The target is a carbohydrate-binding protein from Bacteroidota.

Target sequence: MTSGIQKALQNLNPYQKVEAETIAWSENIKAGQNKEVGSFITAKRNLAFTQIKSVEFGVEGAKKLTVRAGTTHNSKVEIEVRVDSQKGPLIATLKVPLTGGDNRWAMVSSEVLKTTGIHDVFFIFKGQAETDIAFLDYWMLTK

Starting nanobody, numbered sequentially along the chain: QVQLQESGGGLVQPGGSLRLSCAASGTFNSSYLTGWYRQAPGKERELVASIGGGGTTAYAESVEGRFTISRDNVKNTLYLQMNSLKPEDTAMYYCRDDEYDSWGQGTQVTVSS

A model of the two together, with the target as the first chain:
């Protein structure tokens, strides 16, 4: 008997599409809308981040993290994914491809370091550009 | 500017152990040394272990229980203790400076019978 645990009902389920704007906190992030994809977020500059609270990785955890994202810049743009704090352990890094606009998207994936149970998740955007460095539509984990 | 130097690699038999070190020089805060990566021939470089600012660690499933990452902030050094080594652990191992997005030269680990 698993007494007193309501993990799945109270926590965010990441094994489905999670819209990028589903966040508890953020810095240097702006919201956007596109009639064809709905809401998305834009990372305004280097080290912009989102915090998603109480993400349920489950007892086995995930093997893969997938994001739908893009950038307008030729320079290297990455999303670092860390757990528990902005300085927490890195569990995945995604290279954001040049797609050419906030209406142009690609799916990118990375393996995820073993992470189980409930964690806050931080998406930290890195890029050298001085303007909006990346767009994110949604993310998801898969087993 | 930071210079990174990995060391501790070598040839070892299956089941053996090695301890890798990544030393940083120059004006440096070792909290930027947070992960060990490896690259086998013909494959992409992959993260195998990470350590956060508070000391919390994470590992790839393939090395969990066998590898231990640690950091010595006084010596500005990141370590990877590698136990129960297997042939599939054969790779060039790197540390990364998160602040300047730079890599060391790497240290080769070869596990063969």
């Amino acid at each position: 008997m698993t007494s007193g645990i309501q993990k799945a009902l109270q926590n965010l389920n990441p094994y489905q599409k999670v819209e990028a704007e589903t966040i508890a906190w953020s810095e240097n992030i702006k919201a956007g809308q596109n009639k064809e994809v709905g809401s998305f977020i834009t990372a305004k500059r280097n080290l912009a981040f989102t915090q998603i609270k109480s993400v349920e990785f489950g007892v086995e955890g995930a093997k893969k993290l997938t994001v739908r994202a893009g950038t307008t810049h030729n320079s290297k743009v990455e999303i670092e994914v860390r757990v528990d704090s902005q300085k927490g352990p890195l569990i995945a890094t995604l290279k954001v491809p040049l797609t050419g606009g906030d209406n142009r998207w690609a799916m990118v994936s990375s393996e995820v370091l073993k992470t189980t149970g409930i964690h806050d998740v931080f998406f930290i955007f890195k890029g050298q550009a001085e303007t909006d460095i990346a767009f994110l539509d949604y993310w998801m984990l898969t087993k | 500017q930071v210079q990174l130097q990995e060391s501790g690699g070598g040839l070892v038999q299956p089941g053996g152990s090695l301890r890798l070190s990544c030393a940083a020089s120059g004006t440096f805060n070792s909290s930027y040394l947070t992960g060990w990566y490896r690259q086998a021939p013909g494959k992409e470089r992959e993260l195998v272990a990470s350590i956060g600012g508070g000391g919390t660690t994470a590992y790839a499933e393939s090395v969990e229980g066998r590898f231990t990452i640690s950091r010595d902030n006084v010596k500005n050094t990141l370590y990877l203790q590698m136990n129960s080594l297997k042939p599939e652990d054969t790779a060039m191992y790197y540390c990364r400076d998160d602040e300047y997005d730079s890599w060391g030269q790497g240290t080769q680990v070869t596990v063969s019978s």

All structures and binding outcomes here are computed predictions, and none has been measured.

## Step 1: T57I

The binder's Thr57, in CDR2, only brushes the target's Pro89. What does T57I do to affinity?

Result: It sharply lowers predicted affinity. No reliable pose emerges, which so faint an original contact does not explain.

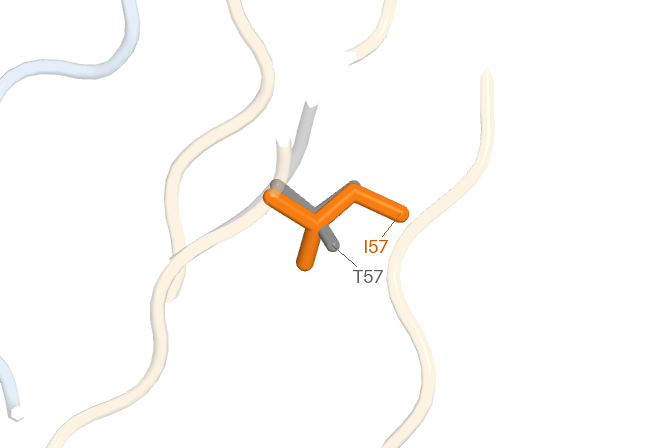
T57I, with the old side chain gray and the new one orange; target residues, blue in these close-ups, are too distant to appear. The close-ups each come from a single predicted structure, whose polar contacts are dashed; some don't hold up in repeat predictions, and the text doesn't count them.

## Step 2: R96I

In CDR3, Arg96 forms a salt bridge with the target's Glu78 but lies near the like-charged Lys76. What would you expect from R96I?

Result: Expect weaker binding. Ile96 merely grazes the target's Leu90. Contacts gained elsewhere, with the target's Ile91 and Thr93, apparently cannot replace the salt bridge.

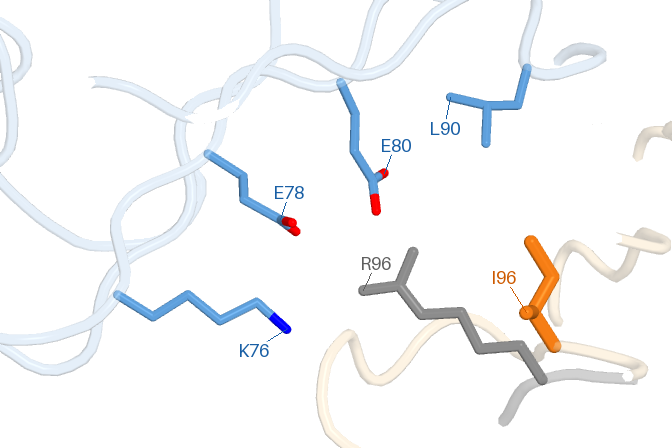
R96I with the target's Lys76, Glu78, Glu80 and Leu90.

## Step 3: R96E

Would R96E, reversing the charge beside the target's Glu78 and Lys76, improve, impair or maintain binding?

Result: It is predicted to impair binding severely. Glu96 finds no lasting partner. Repulsion from Glu78 may explain why an acid fares worse than isoleucine.

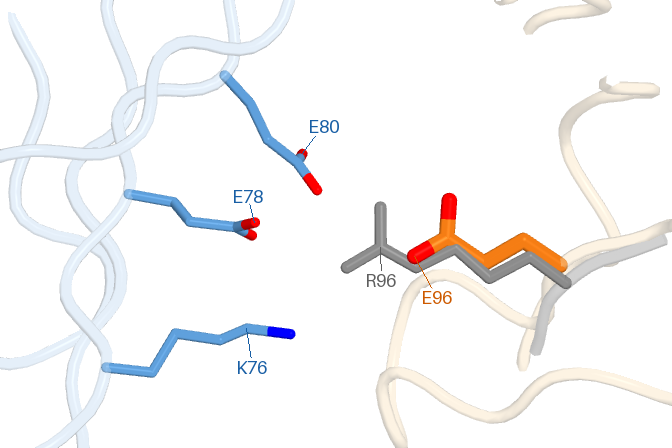
R96E with the target's Lys76, Glu78 and Glu80.

## Step 4: S50Y+Y59I+D101R

In CDR2, Ser50 rests against the target's Leu90 and hydrogen-bonds to its backbone, while Tyr59 pairs backbones with the target's Lys114. Asp101, in CDR3, forms a salt bridge with the target's Lys76. What does S50Y+Y59I+D101R do?

Result: Predicted affinity falls steeply, with no credible pose. Tyrosine may crowd Leu90 and arginine may repel Lys76, but the effects cannot be separated.

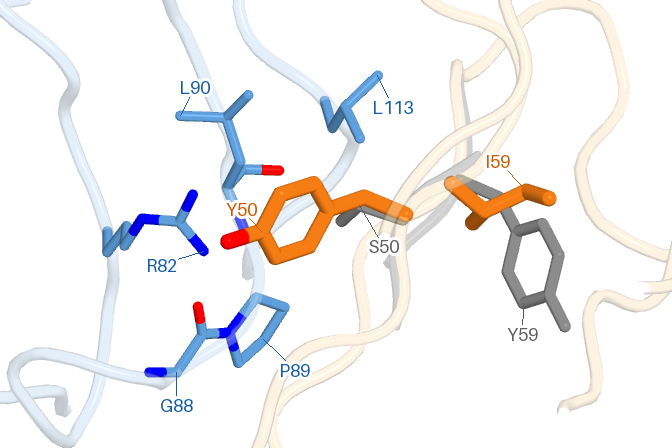
S50Y and Y59I, laid onto the earlier pose, with the target's Arg82, Gly88, Pro89, Leu90 and Leu113.

## Step 5: T34S+T57I

Thr34, in CDR1, lightly touches the target's Arg82, as Thr57 does its Pro89. What would you expect from T34S+T57I?

Result: Expect much weaker binding, with no settled pose. T57I did this alone, so we learn little about Ser34.

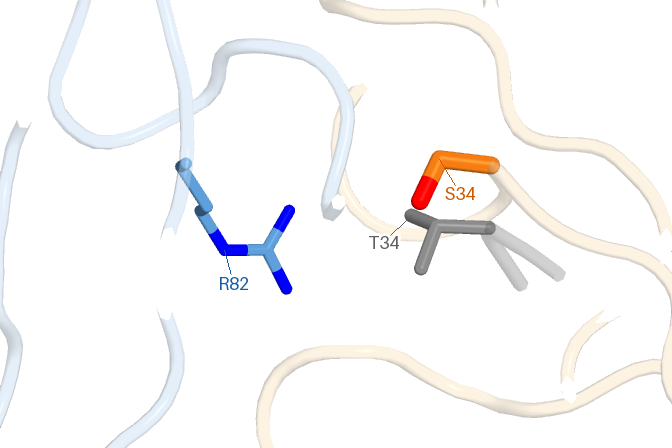
T34S with the target's Arg82.

## Step 6: G53S

Gly53, in CDR2, makes a backbone-to-backbone hydrogen bond with the target's Lys87. Does G53S improve, impair or maintain binding?

Result: It improves predicted binding and enters the running best. Ser53 keeps the bond and also nestles against Lys87, so a small side chain probably adds contact without displacing the loop.

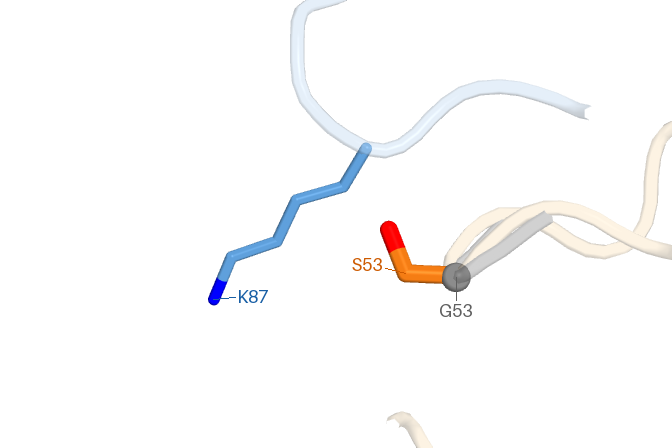
G53S with the target's Lys87.

## Step 7: A58R

The binder's Ala58, in CDR2, sits against the target's Leu113. What does A58R do to affinity?

Result: Predicted affinity hardly moves, and Ala58 stays. Arg58 keeps the Leu113 contact, reaches the target's Pro89 and forms a salt bridge with its Asp84. The cost of immobilizing and desolvating arginine may cancel these gains.

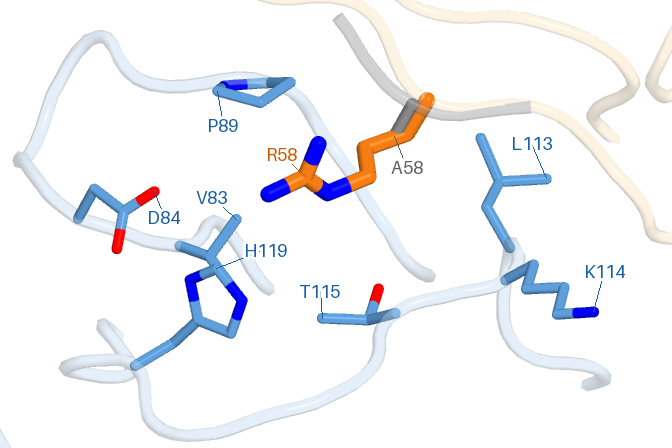
A58R with target residues including Asp84, Pro89 and Leu113.

## Step 8: S50Y+I51F+G52I

Ser50 lies against the target's Pro89 and Leu90, bonding to the latter's backbone. Ile51 skims Pro89, and Gly52 skims the target's loop from Lys87 to Pro89. What would you expect from S50Y+I51F+G52I?

Result: Expect far weaker binding. No dependable pose is found, plausibly because the added bulk keeps CDR2 off that loop.

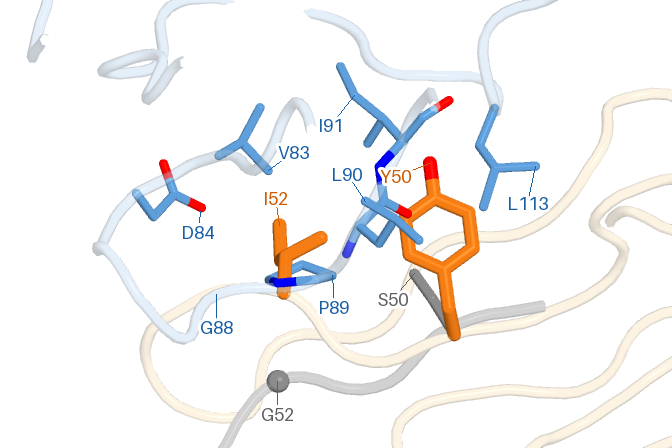
S50Y and G52I, laid onto the earlier pose, with target residues including Gly88, Pro89 and Leu90.

## Step 9: G52P+D98S+Y100G

Gly52 borders that same loop. In CDR3, Asp98 forms a salt bridge with the target's Arg82, and Tyr100 has no regular partner. Does G52P+D98S+Y100G improve, impair or maintain binding?

Result: It greatly impairs modelled binding, leaving the pose uncertain. Proline may distort CDR2, though the CDR3 mutations could also contribute.

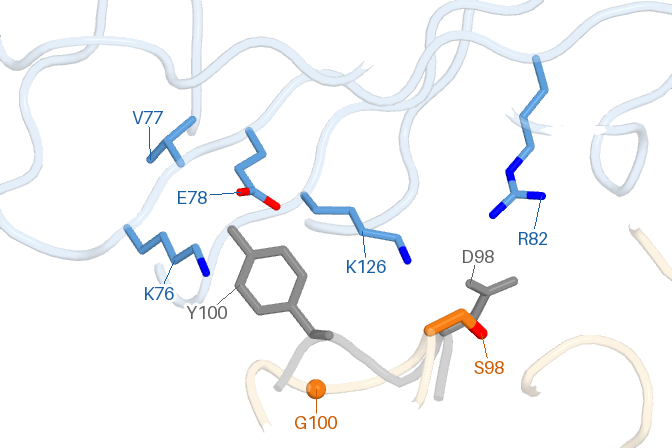
D98S and Y100G, laid onto the earlier pose, with target residues including Glu78, Arg82 and Lys126.

## Step 10: S50P+A58R+Y100F

Ser50 holds the target's Pro89 and Leu90, Ala58 meets its Leu113, and Tyr100 makes no consistent contact. What does S50P+A58R+Y100F do to affinity?

Result: Predicted affinity drops sharply, without a convincing pose. A58R was tolerated alone and Y100F is conservative, so suspicion falls on Pro50, which lacks serine's hydrogen-bonding hydroxyl.

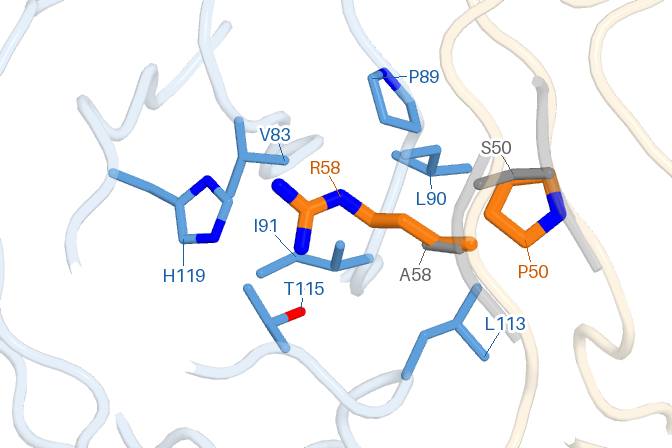
A58R and S50P, laid onto the earlier pose, with target residues including Pro89, Leu90 and Leu113.

## Step 11: T56A+D101F

Thr56, in CDR2, leans on the target's Pro89. In the running best, Asp101 no longer has a stable partner. What would you expect from T56A+D101F?

Result: Expect stronger binding; both mutations join the running best. Ala56 still meets Pro89, while Phe101 lies against the target's Lys76, Glu78 and Lys126, whose carbon stems can support a ring. Elsewhere, Thr34, Leu47 and Arg96 gain contacts with the target's Arg82, Ile91 and Glu80, respectively. This step alone cannot divide the credit.

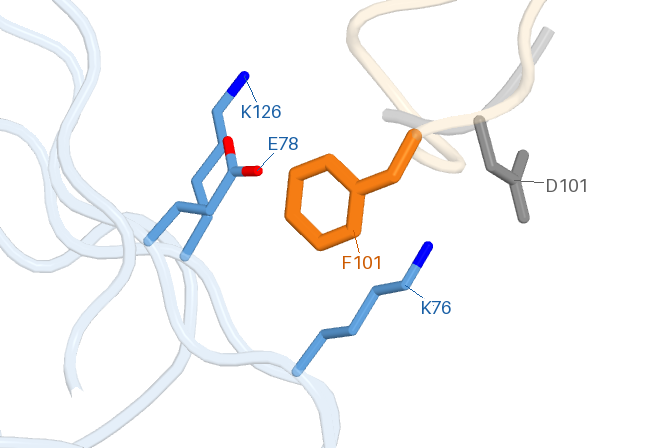
D101F with the target's Lys76, Glu78 and Lys126.

## Step 12: N29S

Asn29, in CDR1, makes no persistent contact with the target. Does N29S improve, impair or maintain binding?

Result: It roughly maintains predicted binding, and Asn29 stays. Ser29 also has no partner. Arg96 loses its bridge to the target's Glu80, suggesting that this link matters little.

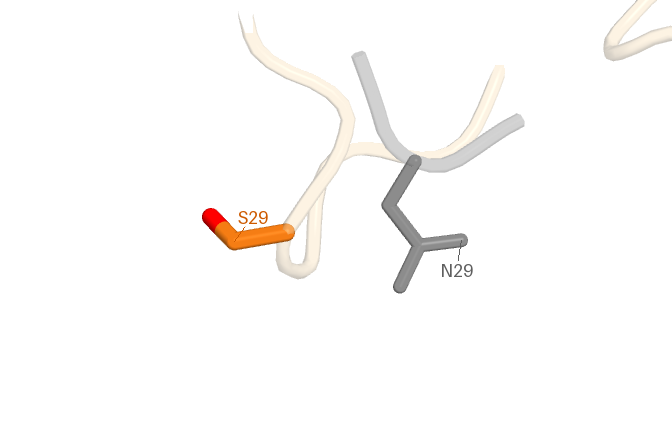
N29S, with the old binder laid onto the new pose and no target residue close enough to draw.

## Step 13: T34D+D98T+Y100R

Thr34 now hydrogen-bonds to the target's Arg82. Asp98 forms a salt bridge with that arginine and bonds through its backbone to the target's Lys126, but sits near the like-charged Glu80. Tyr100 remains unengaged. What does T34D+D98T+Y100R do?

Result: It raises predicted affinity, giving a new running best. Asp34 takes over the Arg82 salt bridge, while Thr98 keeps the backbone bond and adds a side-chain bond to Lys126. Arg100 finds no partner, Phe101 gains a backbone bond to the target's Lys76, and Arg96 releases Glu80. Moving the acid may satisfy Arg82 with less repulsion, though no mutation is isolated.

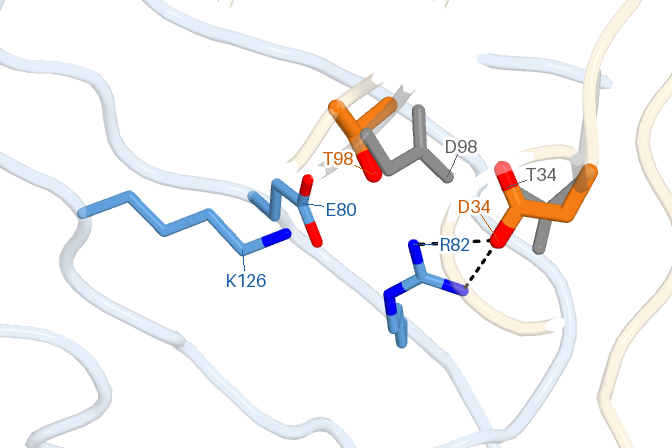
D98T and T34D with the target's Glu80, Arg82 and Lys126.

## Step 14: F101N

Phe101 covers the target's Lys76, Glu78, Lys126 and Gly127, and its backbone bonds to Lys76. What would you expect from F101N?

Result: Expect weaker binding. Asn101 only skirts this patch, and Thr98 loses its side-chain bond to Lys126. The ring probably supplies broad contact and steadies CDR3.

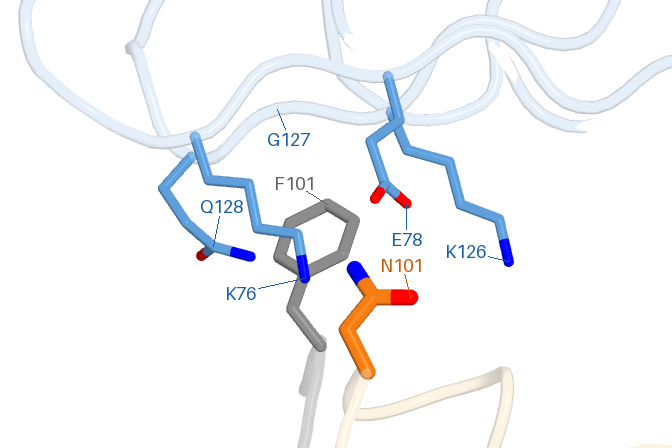
F101N with the target's Lys76, Glu78, Lys126, Gly127 and Gln128.

## Step 15: T98D+F101D

Thr98 hydrogen-bonds to the target's Lys126, with Phe101 covering the adjacent patch. Does T98D+F101D, restoring the original residues, improve, impair or maintain binding?

Result: It impairs predicted binding. Asp98 forms salt bridges with the target's Arg82 and Lys126, and Asp101 with its Lys76, but they sit near its Glu80 and Glu78, respectively. Repulsion and the missing ring seem to outweigh the new bridges.

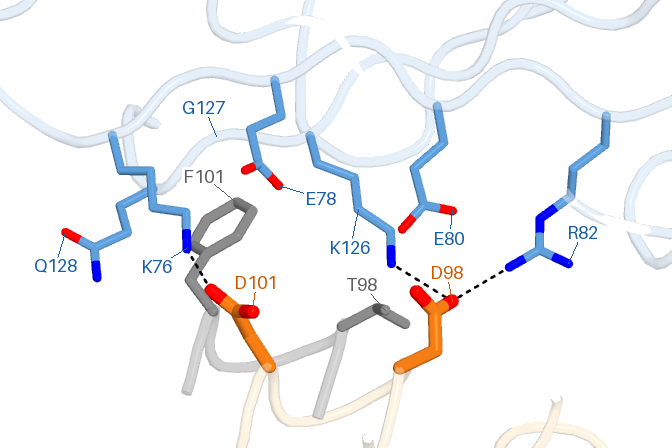
F101D and T98D with target residues including Lys76, Glu78, Glu80, Arg82 and Lys126.

## Step 16: G52N+A58D

Gly52 grazes the target's loop from Lys87 to Pro89, and Ala58 touches its Leu113. What does G52N+A58D do to affinity?

Result: It greatly lowers predicted affinity, and no trustworthy pose appears. Asparagine may crowd the loop, or aspartate may suit the hydrophobic leucine poorly.

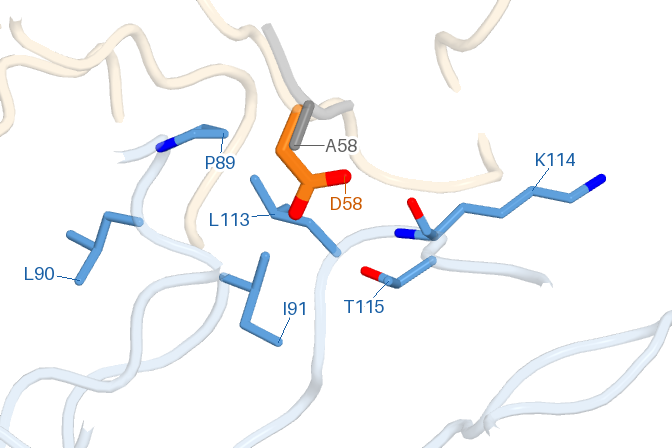
A58D, laid onto the earlier pose, with target residues including Pro89, Leu90 and Leu113.

## Step 17: G52E

What would you expect from G52E alone, where the binder's glycine lightly meets the target's Lys87, Gly88 and Pro89?

Result: Expect much weaker binding. Glu52 presses against Gly88 and Pro89, but Ser53 loses its backbone bond to Lys87, Ala56 leaves Pro89, and Glu61 no longer rests on the target's Lys114. A side chain here seems to wedge CDR2 away, consistent with every variant that replaces Gly52.

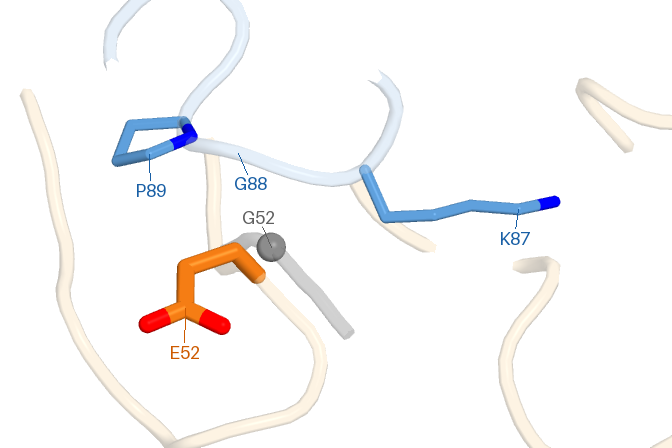
G52E with the target's Lys87, Gly88 and Pro89.

## The overall best

The best design comes from step 13 and carries T34D+G53S+T56A+D98T+Y100R+D101F. It has a confidently modelled interface and is predicted to bind far better than the starting nanobody.

Final sequence: QVQLQESGGGLVQPGGSLRLSCAASGTFNSSYLDGWYRQAPGKERELVASIGSGGATAYAESVEGRFTISRDNVKNTLYLQMNSLKPEDTAMYYCRDTERFSWGQGTQVTVSS

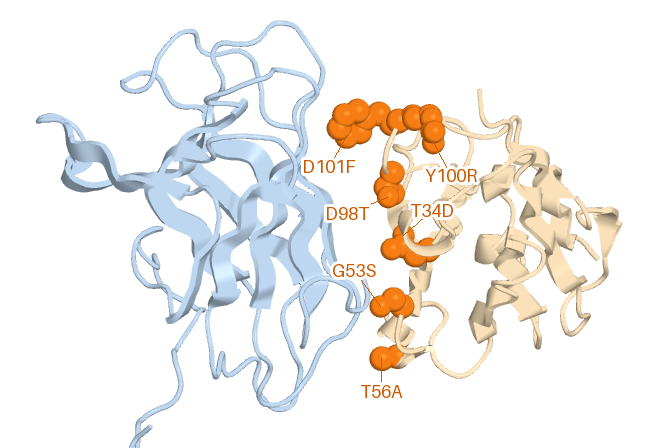
The final complex, with the target pale blue, the binder pale orange and the mutated side chains as orange spheres.

## What this target wants

Against the target's loop from Lys87 to Leu90, the predictions favor a compact CDR2: glycine at 52, serine at 50 and 53, and a small residue at 56. The binder's Leu47 and Ala58 supply hydrophobic contact around the target's Leu113. The backbone of Tyr59 and the framework's Glu61 and Glu64 engage the target's Lys114, with Glu61 also pairing with its Lys63.

On the target's charged strands, they favor the binder's Arg96 opposite Glu78 and a phenylalanine ring at 101 across Lys76, Glu78 and Lys126. Asp34 facing the target's Arg82 and neutral Thr98 bonding to its Lys126 are favored too, although they arrived together.

The predictions argue against a side chain at 52, isoleucine at 57, losing the positive charge at 96, and a small polar residue at 101. Tyrosine or proline at 50 and an acid at 98 also look unfavorable, though they were introduced only in combinations. Extra salt bridges do not by themselves improve predicted binding, particularly where a like charge lies beside the partner.